The target was a nucleotide pyrophosphohydrolase from Lactobacillaceae: MSTETEKVIADLIAFRDQRQWQDFHTLTNLSRALGLEASEVEKIFLWKENDQALTQQDKTELKFELADVLTYAYYMCEKLKVDPNEIVEAKLAQNKKRHWQFEQKRGTK

The starting binder was an antibody Fv: VH: EVQLLESGGGLVQPGGSLRLSCAASGFKFDWYNMAWVRQAPGKGLEWVSLLKATSGRTYYADSVKGRFTISRDNSKNTLFLQMNRLRVEDTAVYFCVRYFYPVLRHFDLWGRGTLVTVSS VL: DIQMTQSPSTLSASVGDRVTMTCRASQTVRDLLAWYQQKPGKAPKLLIYQASSLQSGIPSRFSGSGSGTEFTLTISSLQPDDVATYYCQQAYRGYTFGLGTKVEIK

Predicted complex (target, then binder):
Amino acid sequence: MSTETEKVIADLIAFRDQRQWQDFHTLTNLSRALGLEASEVEKIFLWKENDQALTQQDKTELKFELADVLTYAYYMCEKLKVDPNEIVEAKLAQNKKRHWQFEQKRGTK
Amino acid sequence: EVQLLESGGGLVQPGGSLRLSCAASGFKFDWYNMAWVRQAPGKGLEWVSLLKATSGRTYYADSVKGRFTISRDNSKNTLFLQMNRLRVEDTAVYFCVRYFYPVLRHFDLWGRGTLVTVSS
Amino acid sequence: DIQMTQSPSTLSASVGDRVTMTCRASQTVRDLLAWYQQKPGKAPKLLIYQASSLQSGIPSRFSGSGSGTEFTLTISSLQPDDVATYYCQQAYRGYTFGLGTKVEIK
């Protein structure tokens, strides 16, 4: 795990521990928080026709909501004792070897 | 002592404005999302507004959108609710509430409330 | 919008009785449901969070159960101090309270 990734995770753990929230960090609770924060990202676009409709305030909110999504993903990775970059690269390598079904089918909807 | 204390309620005519304040003490105010919940006399509870601590994003019940504004001053440990174009149906006790850890999304600390009466 | 329906609206029981009240959501709220107790002239107090987790300092005679759309609050042995109105609240989509169940002693 990179030094920068280790520092971010340590900072997140310190933030949690200062507030005595350690016992609430079950994988079940964290996965729910992740899903709910991902829905908050989507809600920024609810009444936007396209990306050009985003105001500077919308982009600032999007940045911080993305940070919340990443935060809960990082807490889950720490709980699982995995490096977030390593699992993404491993899954990417797996995806590169797949034949996607739509690439194999011709004349299918 | 961990507490929330509301002020600024009172009698106002329809169409008028009020600004509620909530003084927080005994905890790290800027760590927590904060909200307002109201209760009309003899009625149940209604969520009014929420302010996220980290992003500053605000959320409102449909009944108050465009009329109410939630804000905070972290240097004074104070939450505010600016209420404009008040209606008779806004008559309620207004509670300041602290969000119980964002992962769980429930209210663990309540103020005593401040009464707002909208009447001609 | 998720609507929360509580029943019964009023519940009358004797000291020592086991009492149960229900909360129904118009759509799933998973386990993001809380129960609050409110005594006349007082602010609400959190009893149960996450459907079944007992808040610190709340007597063990209170328990919650359920998930999805159907939830119950149970008082295993009703005490005089439990005379209050009880509200459920979902926090899955927005923050919606039920209308309350008022508990009285016969």
């Amino acid at each position: 795990m990179s030094t920068e990734t280790e520092k971010v995770i340590a900072d997140l753990i310190a933030f949690r521990d200062q507030r005595q929230w350690q016992d609430f960090h079950t994988l079940t609770n964290l996965s729910r928080a992740l899903g709910l924060e991902a829905s908050e990202v989507e809600k920024i676009f609810l009444w936007k026709e396209n990306d050009q409709a985003l105001t500077q305030q919308d982009k600032t909110e999007l940045k911080f909501e993305l940070a919340d999504v990443l935060t809960y993903a990082y807490y889950m990775c720490e709980k699982l004792k995995v490096d977030p970059n390593e699992i993404v690269e491993a899954k990417l390598a797996q995806n590169k070897k797949r034949h996607w079904q739509f690439e194999q089918k011709r004349g299918t909807k | 002592e961990v507490q929330l204390l509301e002020s600024g309620g009172g009698l106002v005519q329809p169409g008028g404005s009020l600004r509620l304040s909530c003084a927080a003490s005994g905890f790290k105010f800027d760590w927590y999302n904060m909200a307002w919940v109201r209760q009309a006399p003899g009625k149940g509870l209604e969520w009014v507004s929420l302010l996220k601590a980290t992003s500053g994003r605000t959320y409102y019940a449909d009944s108050v959108k465009g009329r109410f504004t939630i804000s905070r001053d972290n240097s004074k440990n104070t939450l505010f609710l600016q209420m404009n174009r008040l209606r008779v149906e806004d008559t309620a006790v207004y509670f300041c509430v602290r969000y119980f850890y964002p992962v769980l999304r429930h209210f663990d600390l309540w103020g005593r409330g401040t009464l707002v009466t909208v009447s001609s | 919008d998720i609507q929360m329906t509580q029943s019964p609206s009023t519940l009358s029981a004797s000291v020592g009785d086991r009492v149960t009240m229900t909360c129904r959501a118009s759509q799933t709220v998973r386990d993001l449901l809380a129960w609050y107790q409110q005594k006349p002239g007082k602010a609400p107090k959190l009893l149960i969070y996450q459907a079944s987790s007992l808040q610190s300092g709340i007597p063990s005679r209170f328990s919650g159960s359920g998930s999805g759309t159907e939830f119950t609050l149970t008082i295993s042995s009703l005490q005089p101090d439990d005379v209050a109105t009880y509200y459920c609240q979902q926090a899955y989509r927005g923050y919606t309270f039920g209308l309350g169940t008022k508990v009285e002693i016969k």

The site was largely helical. It offered aromatic side chains (Trp21, Phe24, Tyr72), a positive Arg32 near Leu36, and an acidic stretch (Glu37, Glu40, Glu61, Glu65, Asp68). Binder residues are marked VH or VL and numbered sequentially along each chain; unmarked residues are the target's. All structures and binding effects were model predictions, and experiments might show otherwise.

## Variant 1

In the presence of VH p.Tyr59Trp + p.Leu104Gln, predicted binding appeared diminished relative to the starting design, the first reference. VH Tyr59 had rested against Glu40, and VH Leu104 against Phe24. A polar glutamine may have suited that ring poorly, but the variant could not be placed reliably.

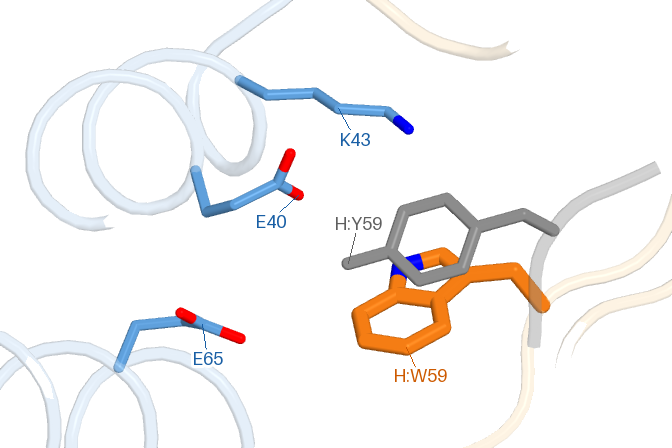
VH p.Tyr59Trp near Glu40, Lys43 and Glu65, with the old side chain gray, the new one orange and target residues blue. These views use one predicted model apiece and draw its polar contacts as dashes; the text counts only contacts that most of the models share.

## Variant 2

Owing to VH p.Arg105Gln + VL p.Leu32Tyr, the modelled complex weakened. VH Arg105 had lain against Leu36, and VL Leu32 against Arg32. The swaps removed a charge and added bulk, but no dependable structure showed which mattered.

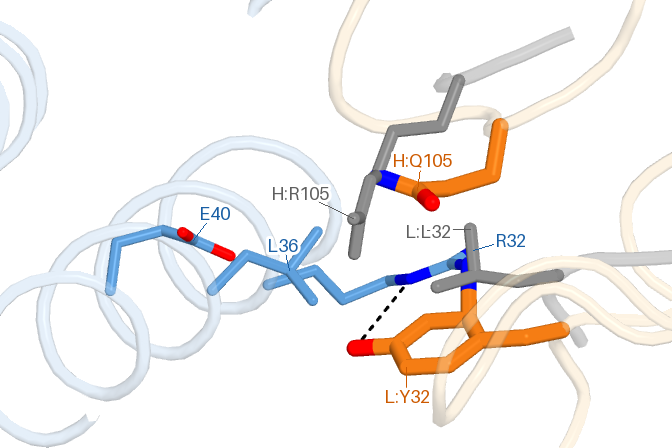
VH p.Arg105Gln and VL p.Leu32Tyr with Arg32, Leu36 and Glu40.

## Variant 3

Against the reference, VH p.Phe100Ile + p.Pro102Asp + VL p.Tyr92Phe lowered predicted affinity. The original residues had respectively met Phe24, grazed Tyr72 and covered Leu36. Putting a charge beside aromatic surface may have been costly, though the binding geometry was too uncertain to tell.

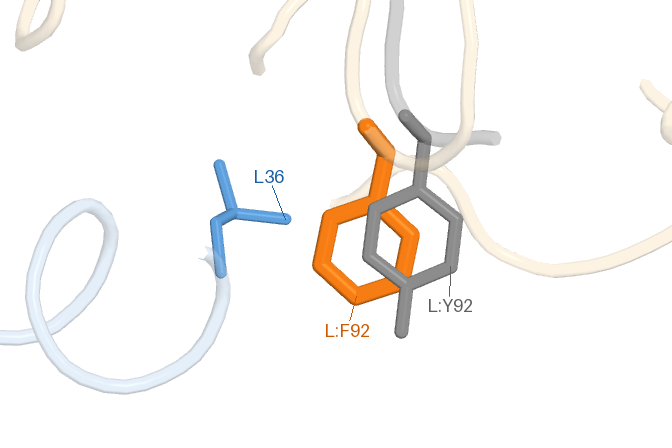
VL p.Tyr92Phe beside Leu36.

## Variant 4

VL p.Arg30Tyr + p.Tyr92Val was predicted to strengthen binding, and became the reference. VL Arg30 had lacked a steady partner, whereas the tyrosine packed against Arg32 as VL Leu32 lost that contact. A ring plausibly suited this cation better than another positive charge. VL Val92 still reached Leu36, and VH Arg105 gained a salt bridge to Glu37.

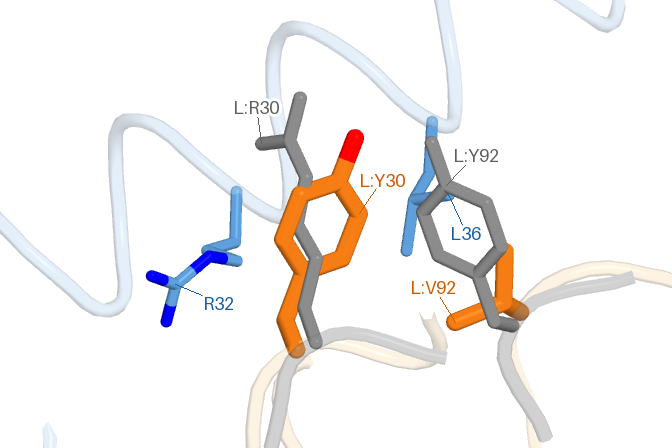
VL p.Arg30Tyr and p.Tyr92Val with Arg32 and Leu36.

## Variant 5

With VH p.Phe100Asn + p.Tyr101Ser + VL p.Leu32Met in place, the binder was expected to bind worse. In CDR-H3, VH Asn100 traded packing on Trp21 and Phe24 for a backbone hydrogen bond to Trp21, and VH Ser101 fell short of His25. VH Arg57 also lost its salt bridge to Glu61. VL Met32 reached Arg32 and Leu36, apparently without compensating.

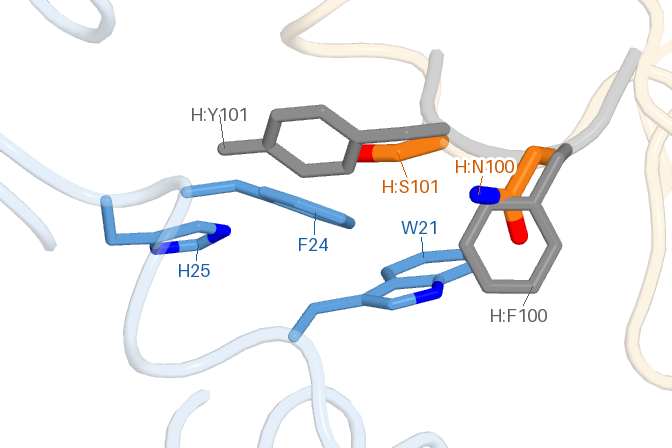
VH p.Phe100Asn and p.Tyr101Ser with Trp21, Phe24 and His25.

## Variant 6

With VH p.Val103Ile + p.Arg105Tyr, modelled binding appeared diminished. VH Ile103 kept the contacts with Asn29, Ala33 and Tyr72 and added His25. VH Tyr105 still lay against Leu36 but, being neutral, could not form the Glu37 salt bridge, the likelier cost.

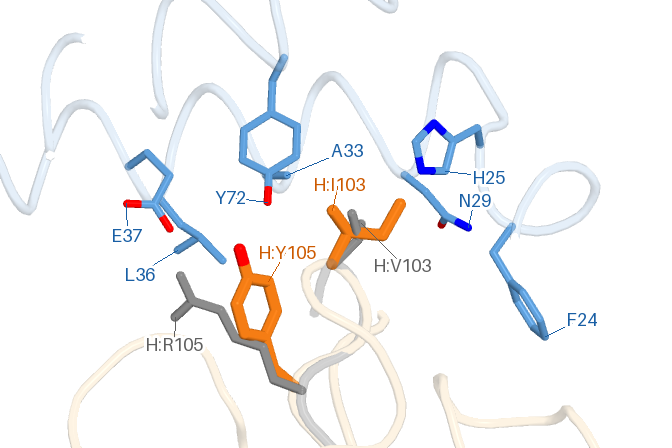
VH p.Val103Ile and p.Arg105Tyr with His25, Asn29, Leu36, Glu37 and Tyr72.

## Variant 7

Owing to VH p.Trp31Tyr + p.Ala53Ile + VL p.Ala91Gly, the predicted complex strengthened, giving a new reference. In CDR-H1, VH Tyr31 preserved packing against Gln18 and Arg19 and added a backbone hydrogen bond to Arg19. VH Ile53 just reached Phe15, while VL Gly91 gave up a faint touch on Leu36. No single swap could be credited.

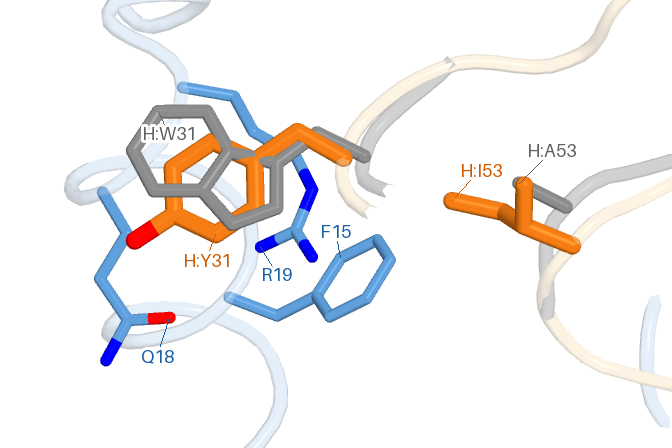
VH p.Trp31Tyr and p.Ala53Ile with Phe15, Gln18 and Arg19.

## Variant 8

VH p.Lys52Asn kept predicted affinity near baseline, and the reference stayed. The CDR-H2 lysine had formed salt bridges with Glu37, Glu65 and Asp68; asparagine held no steady contact. Perhaps those bridges barely repaid the cost of stripping water from the charges.

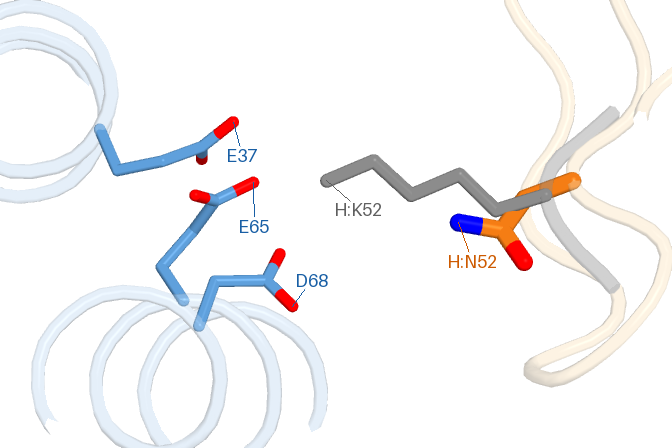
VH p.Lys52Asn with Glu37, Glu65 and Asp68.

## Variant 9

VH p.Tyr59Val + VL p.Tyr49Leu was predicted to weaken binding. Valine, short and without a hydroxyl, lost the hydrogen bond from VH Tyr59 to Glu65. Framework position VL 49 only brushed Phe24 either way, but CDR-H3 contacts shifted and VH Phe100 left Phe24, so either swap could have mattered.

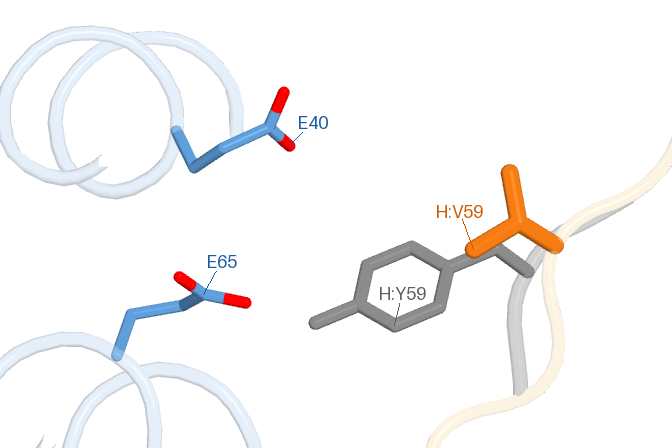
VH p.Tyr59Val with Glu40 and Glu65.

## Variant 10

Carrying VH p.Leu104Val + p.Arg105Lys, the binder was expected to bind worse. VH Val104 still met Phe24, but VH Lys105 lost the Glu37 salt bridge and scarcely reached Leu36. VL Arg93 also approached the like-charged Lys43. Positive charge alone seemed unable to replace arginine's longer, flat-ended side chain.

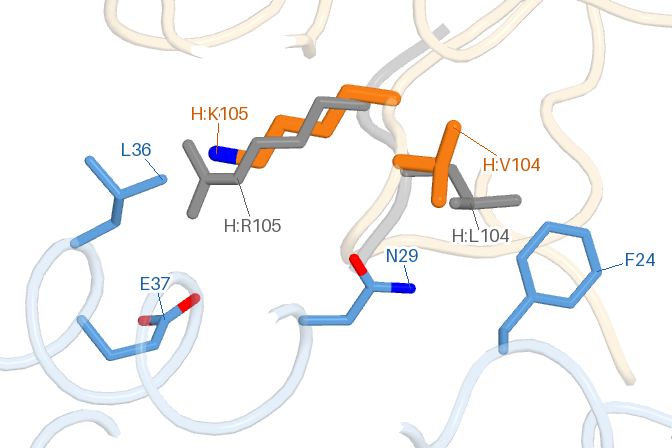
VH p.Leu104Val and p.Arg105Lys with Phe24, Asn29, Leu36 and Glu37.

## Variant 11

In the presence of VH p.Ile53Thr + VL p.Asp31Gly, predicted binding appeared diminished. Glycine removed the salt bridge from VL Asp31 to Arg32, and threonine lost the light touch on Phe15. The missing charge pair seemed the larger loss, though it was not tested alone.

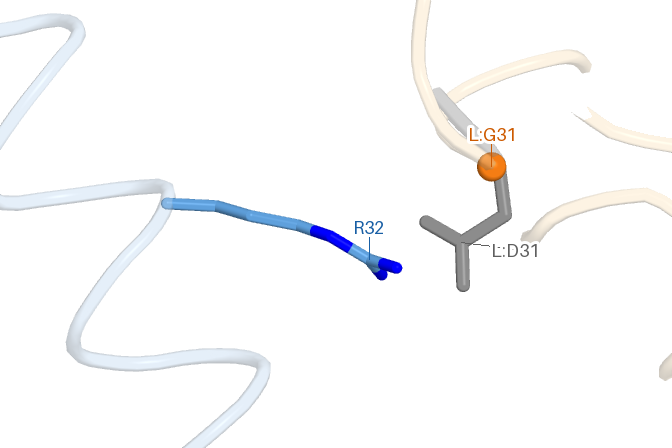
VL p.Asp31Gly beside Arg32.

## Variant 12

With VH p.Ser55Trp + p.Leu104Ser, the modelled complex weakened. VH Trp55 met Phe64 just as serine had, so its bulk found no new partner. VH Ser104 stayed against Phe24 but offered less nonpolar surface, a possible cause. Nearby, VH Lys52 released Glu65 and VH Arg57 engaged Asp68.

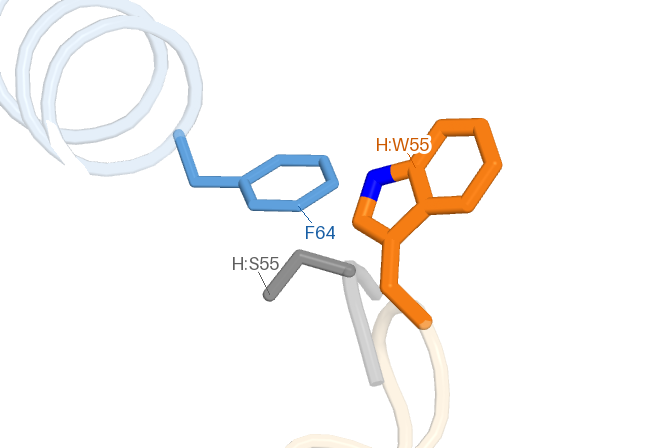
VH p.Ser55Trp beside Phe64.

## Variant 13

VH p.Arg57Lys + p.Leu104Val held predicted affinity at about baseline and was not retained. VH Lys57 lay against Glu65 without arginine's salt bridges to Glu61 and Glu65, while VH Val104 kept Phe24. Valine's apparent tolerance here pointed to VH p.Arg105Lys as the problem in variant 10.

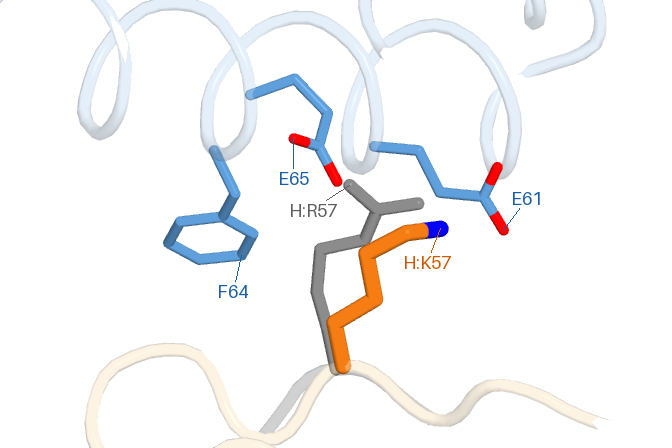
VH p.Arg57Lys with Glu61, Phe64 and Glu65.

## Variant 14

VH p.Tyr31Thr + p.Phe100His was predicted to weaken binding sharply. VH Thr31 kept its packing and backbone hydrogen bond with Arg19 but lost Gln18. The more polar VH His100 kept Phe24 but lost Trp21. Thinner packing in two loops, with VL Arg93 again near Lys43, may have explained the drop.

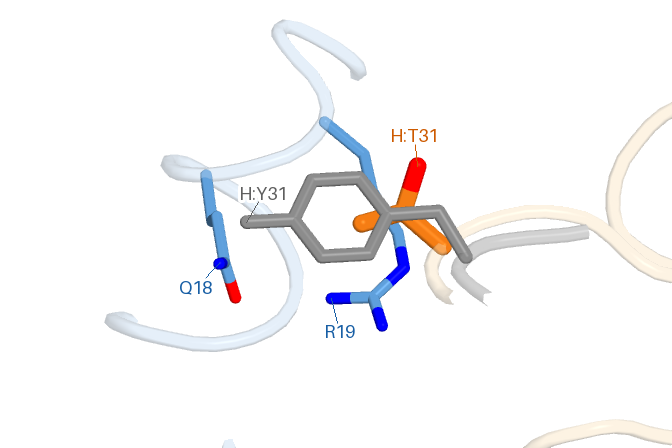
VH p.Tyr31Thr with Gln18 and Arg19.

## Variant 15

With VH p.Ser55Gly + p.Phe100Gly + p.Tyr101Thr, the binder was expected to bind about the same, and the reference stayed. VH Gly100 lost Trp21 and Phe24, VH Thr101 lost His25, and VH Gly55 only grazed Phe64. New contacts may have compensated: VH Ile53 settled against Phe15, and VH Arg57 engaged Asp68 and the Phe64 backbone. The ring of VH Phe100 thus seemed dispensable in this setting.

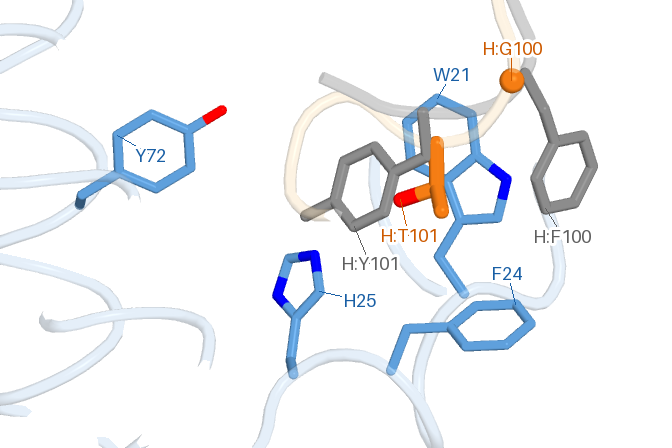
VH p.Phe100Gly and p.Tyr101Thr with Trp21, Phe24, His25 and Tyr72.

## Variant 16

In the presence of VH p.Tyr101Pro, predicted binding appeared enhanced, and this became the reference. Tyrosine had touched Trp21, Phe24 and His25, hydrogen bonding to the last; proline touched only Phe24. However, VH Pro102 now met Trp21, and VH Val103 gained Phe24 and His25. Proline restricts the backbone and may have held CDR-H3 in a better-fitting shape.

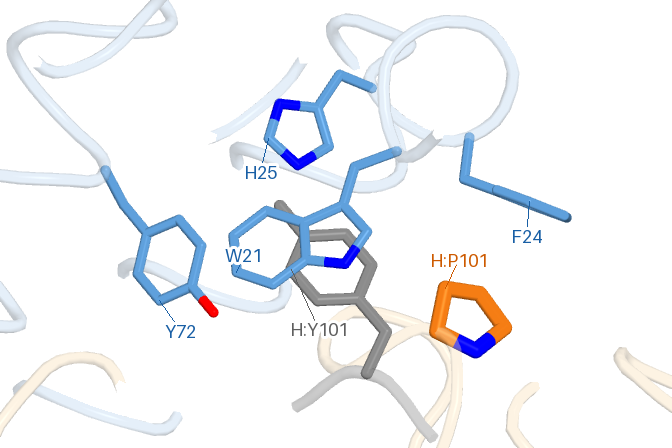
VH p.Tyr101Pro with Trp21, Phe24, His25 and Tyr72.

## Variant 17

Owing to VH p.Arg57Leu + p.Pro101Tyr + VL p.Val92Gly, the modelled complex weakened. VH Leu57 lay against Glu61, Phe64 and Glu65 without salt bridges, and VL 92 remained marginal at Leu36. The restored tyrosine regained its contacts, but VH Val103 lost Phe24 and His25. Undoing the proline swap probably contributed, as leucine among acids may have.

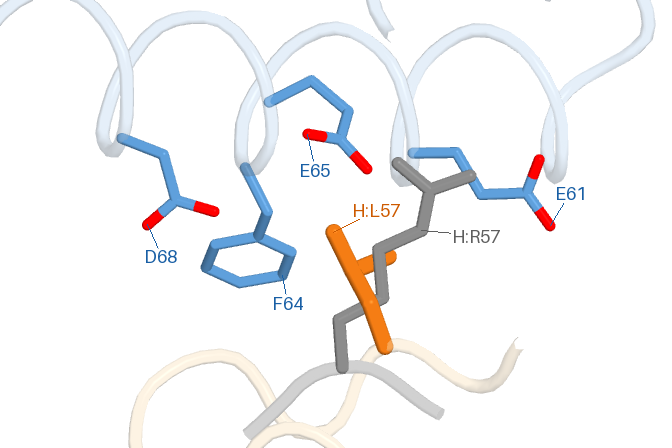
VH p.Arg57Leu with Glu61, Phe64, Glu65 and Asp68.

## What the target favored

The best design was variant 16: VH: EVQLLESGGGLVQPGGSLRLSCAASGFKFDYYNMAWVRQAPGKGLEWVSLLKITSGRTYYADSVKGRFTISRDNSKNTLFLQMNRLRVEDTAVYFCVRYFPPVLRHFDLWGRGTLVTVSS VL: DIQMTQSPSTLSASVGDRVTMTCRASQTVYDLLAWYQQKPGKAPKLLIYQASSLQSGIPSRFSGSGSGTEFTLTISSLQPDDVATYYCQQGVRGYTFGLGTKVEIK

It carried VH p.Trp31Tyr + p.Ala53Ile + p.Tyr101Pro and VL p.Arg30Tyr + p.Ala91Gly + p.Tyr92Val. It was predicted to bind far better than the start, with moderate confidence in the modelled interface.

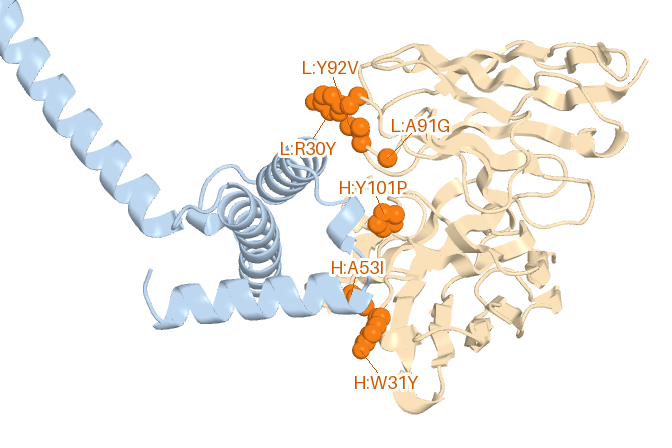
The final complex, with the target pale blue, the binder pale orange and side chains differing from the start as orange spheres.

The predictions favored a compact, nonpolar CDR-H3 over Trp21, Phe24 and His25: VH Pro101, the only gain isolated to one swap, followed by Pro102, Val103 and leucine or valine at VH 104. Evidence from combined swaps also favored an aromatic VH 31 against Gln18 and Arg19, a hydrophobic VH 53 by Phe15, VH Tyr59 bonding to Glu65, and VL Tyr30 with VL Asp31 around Arg32.

Among the positive charges, VH Arg105, spanning Leu36 and Glu37, seemed the one to keep, whereas the salt bridges of VH Lys52 and Arg57 could be lost at little predicted cost. The predictions argued against replacing VH Arg105, removing the acid at VL 31, shrinking VH 31, or placing polar side chains at VH 100 or 104, although each was tried only alongside other swaps.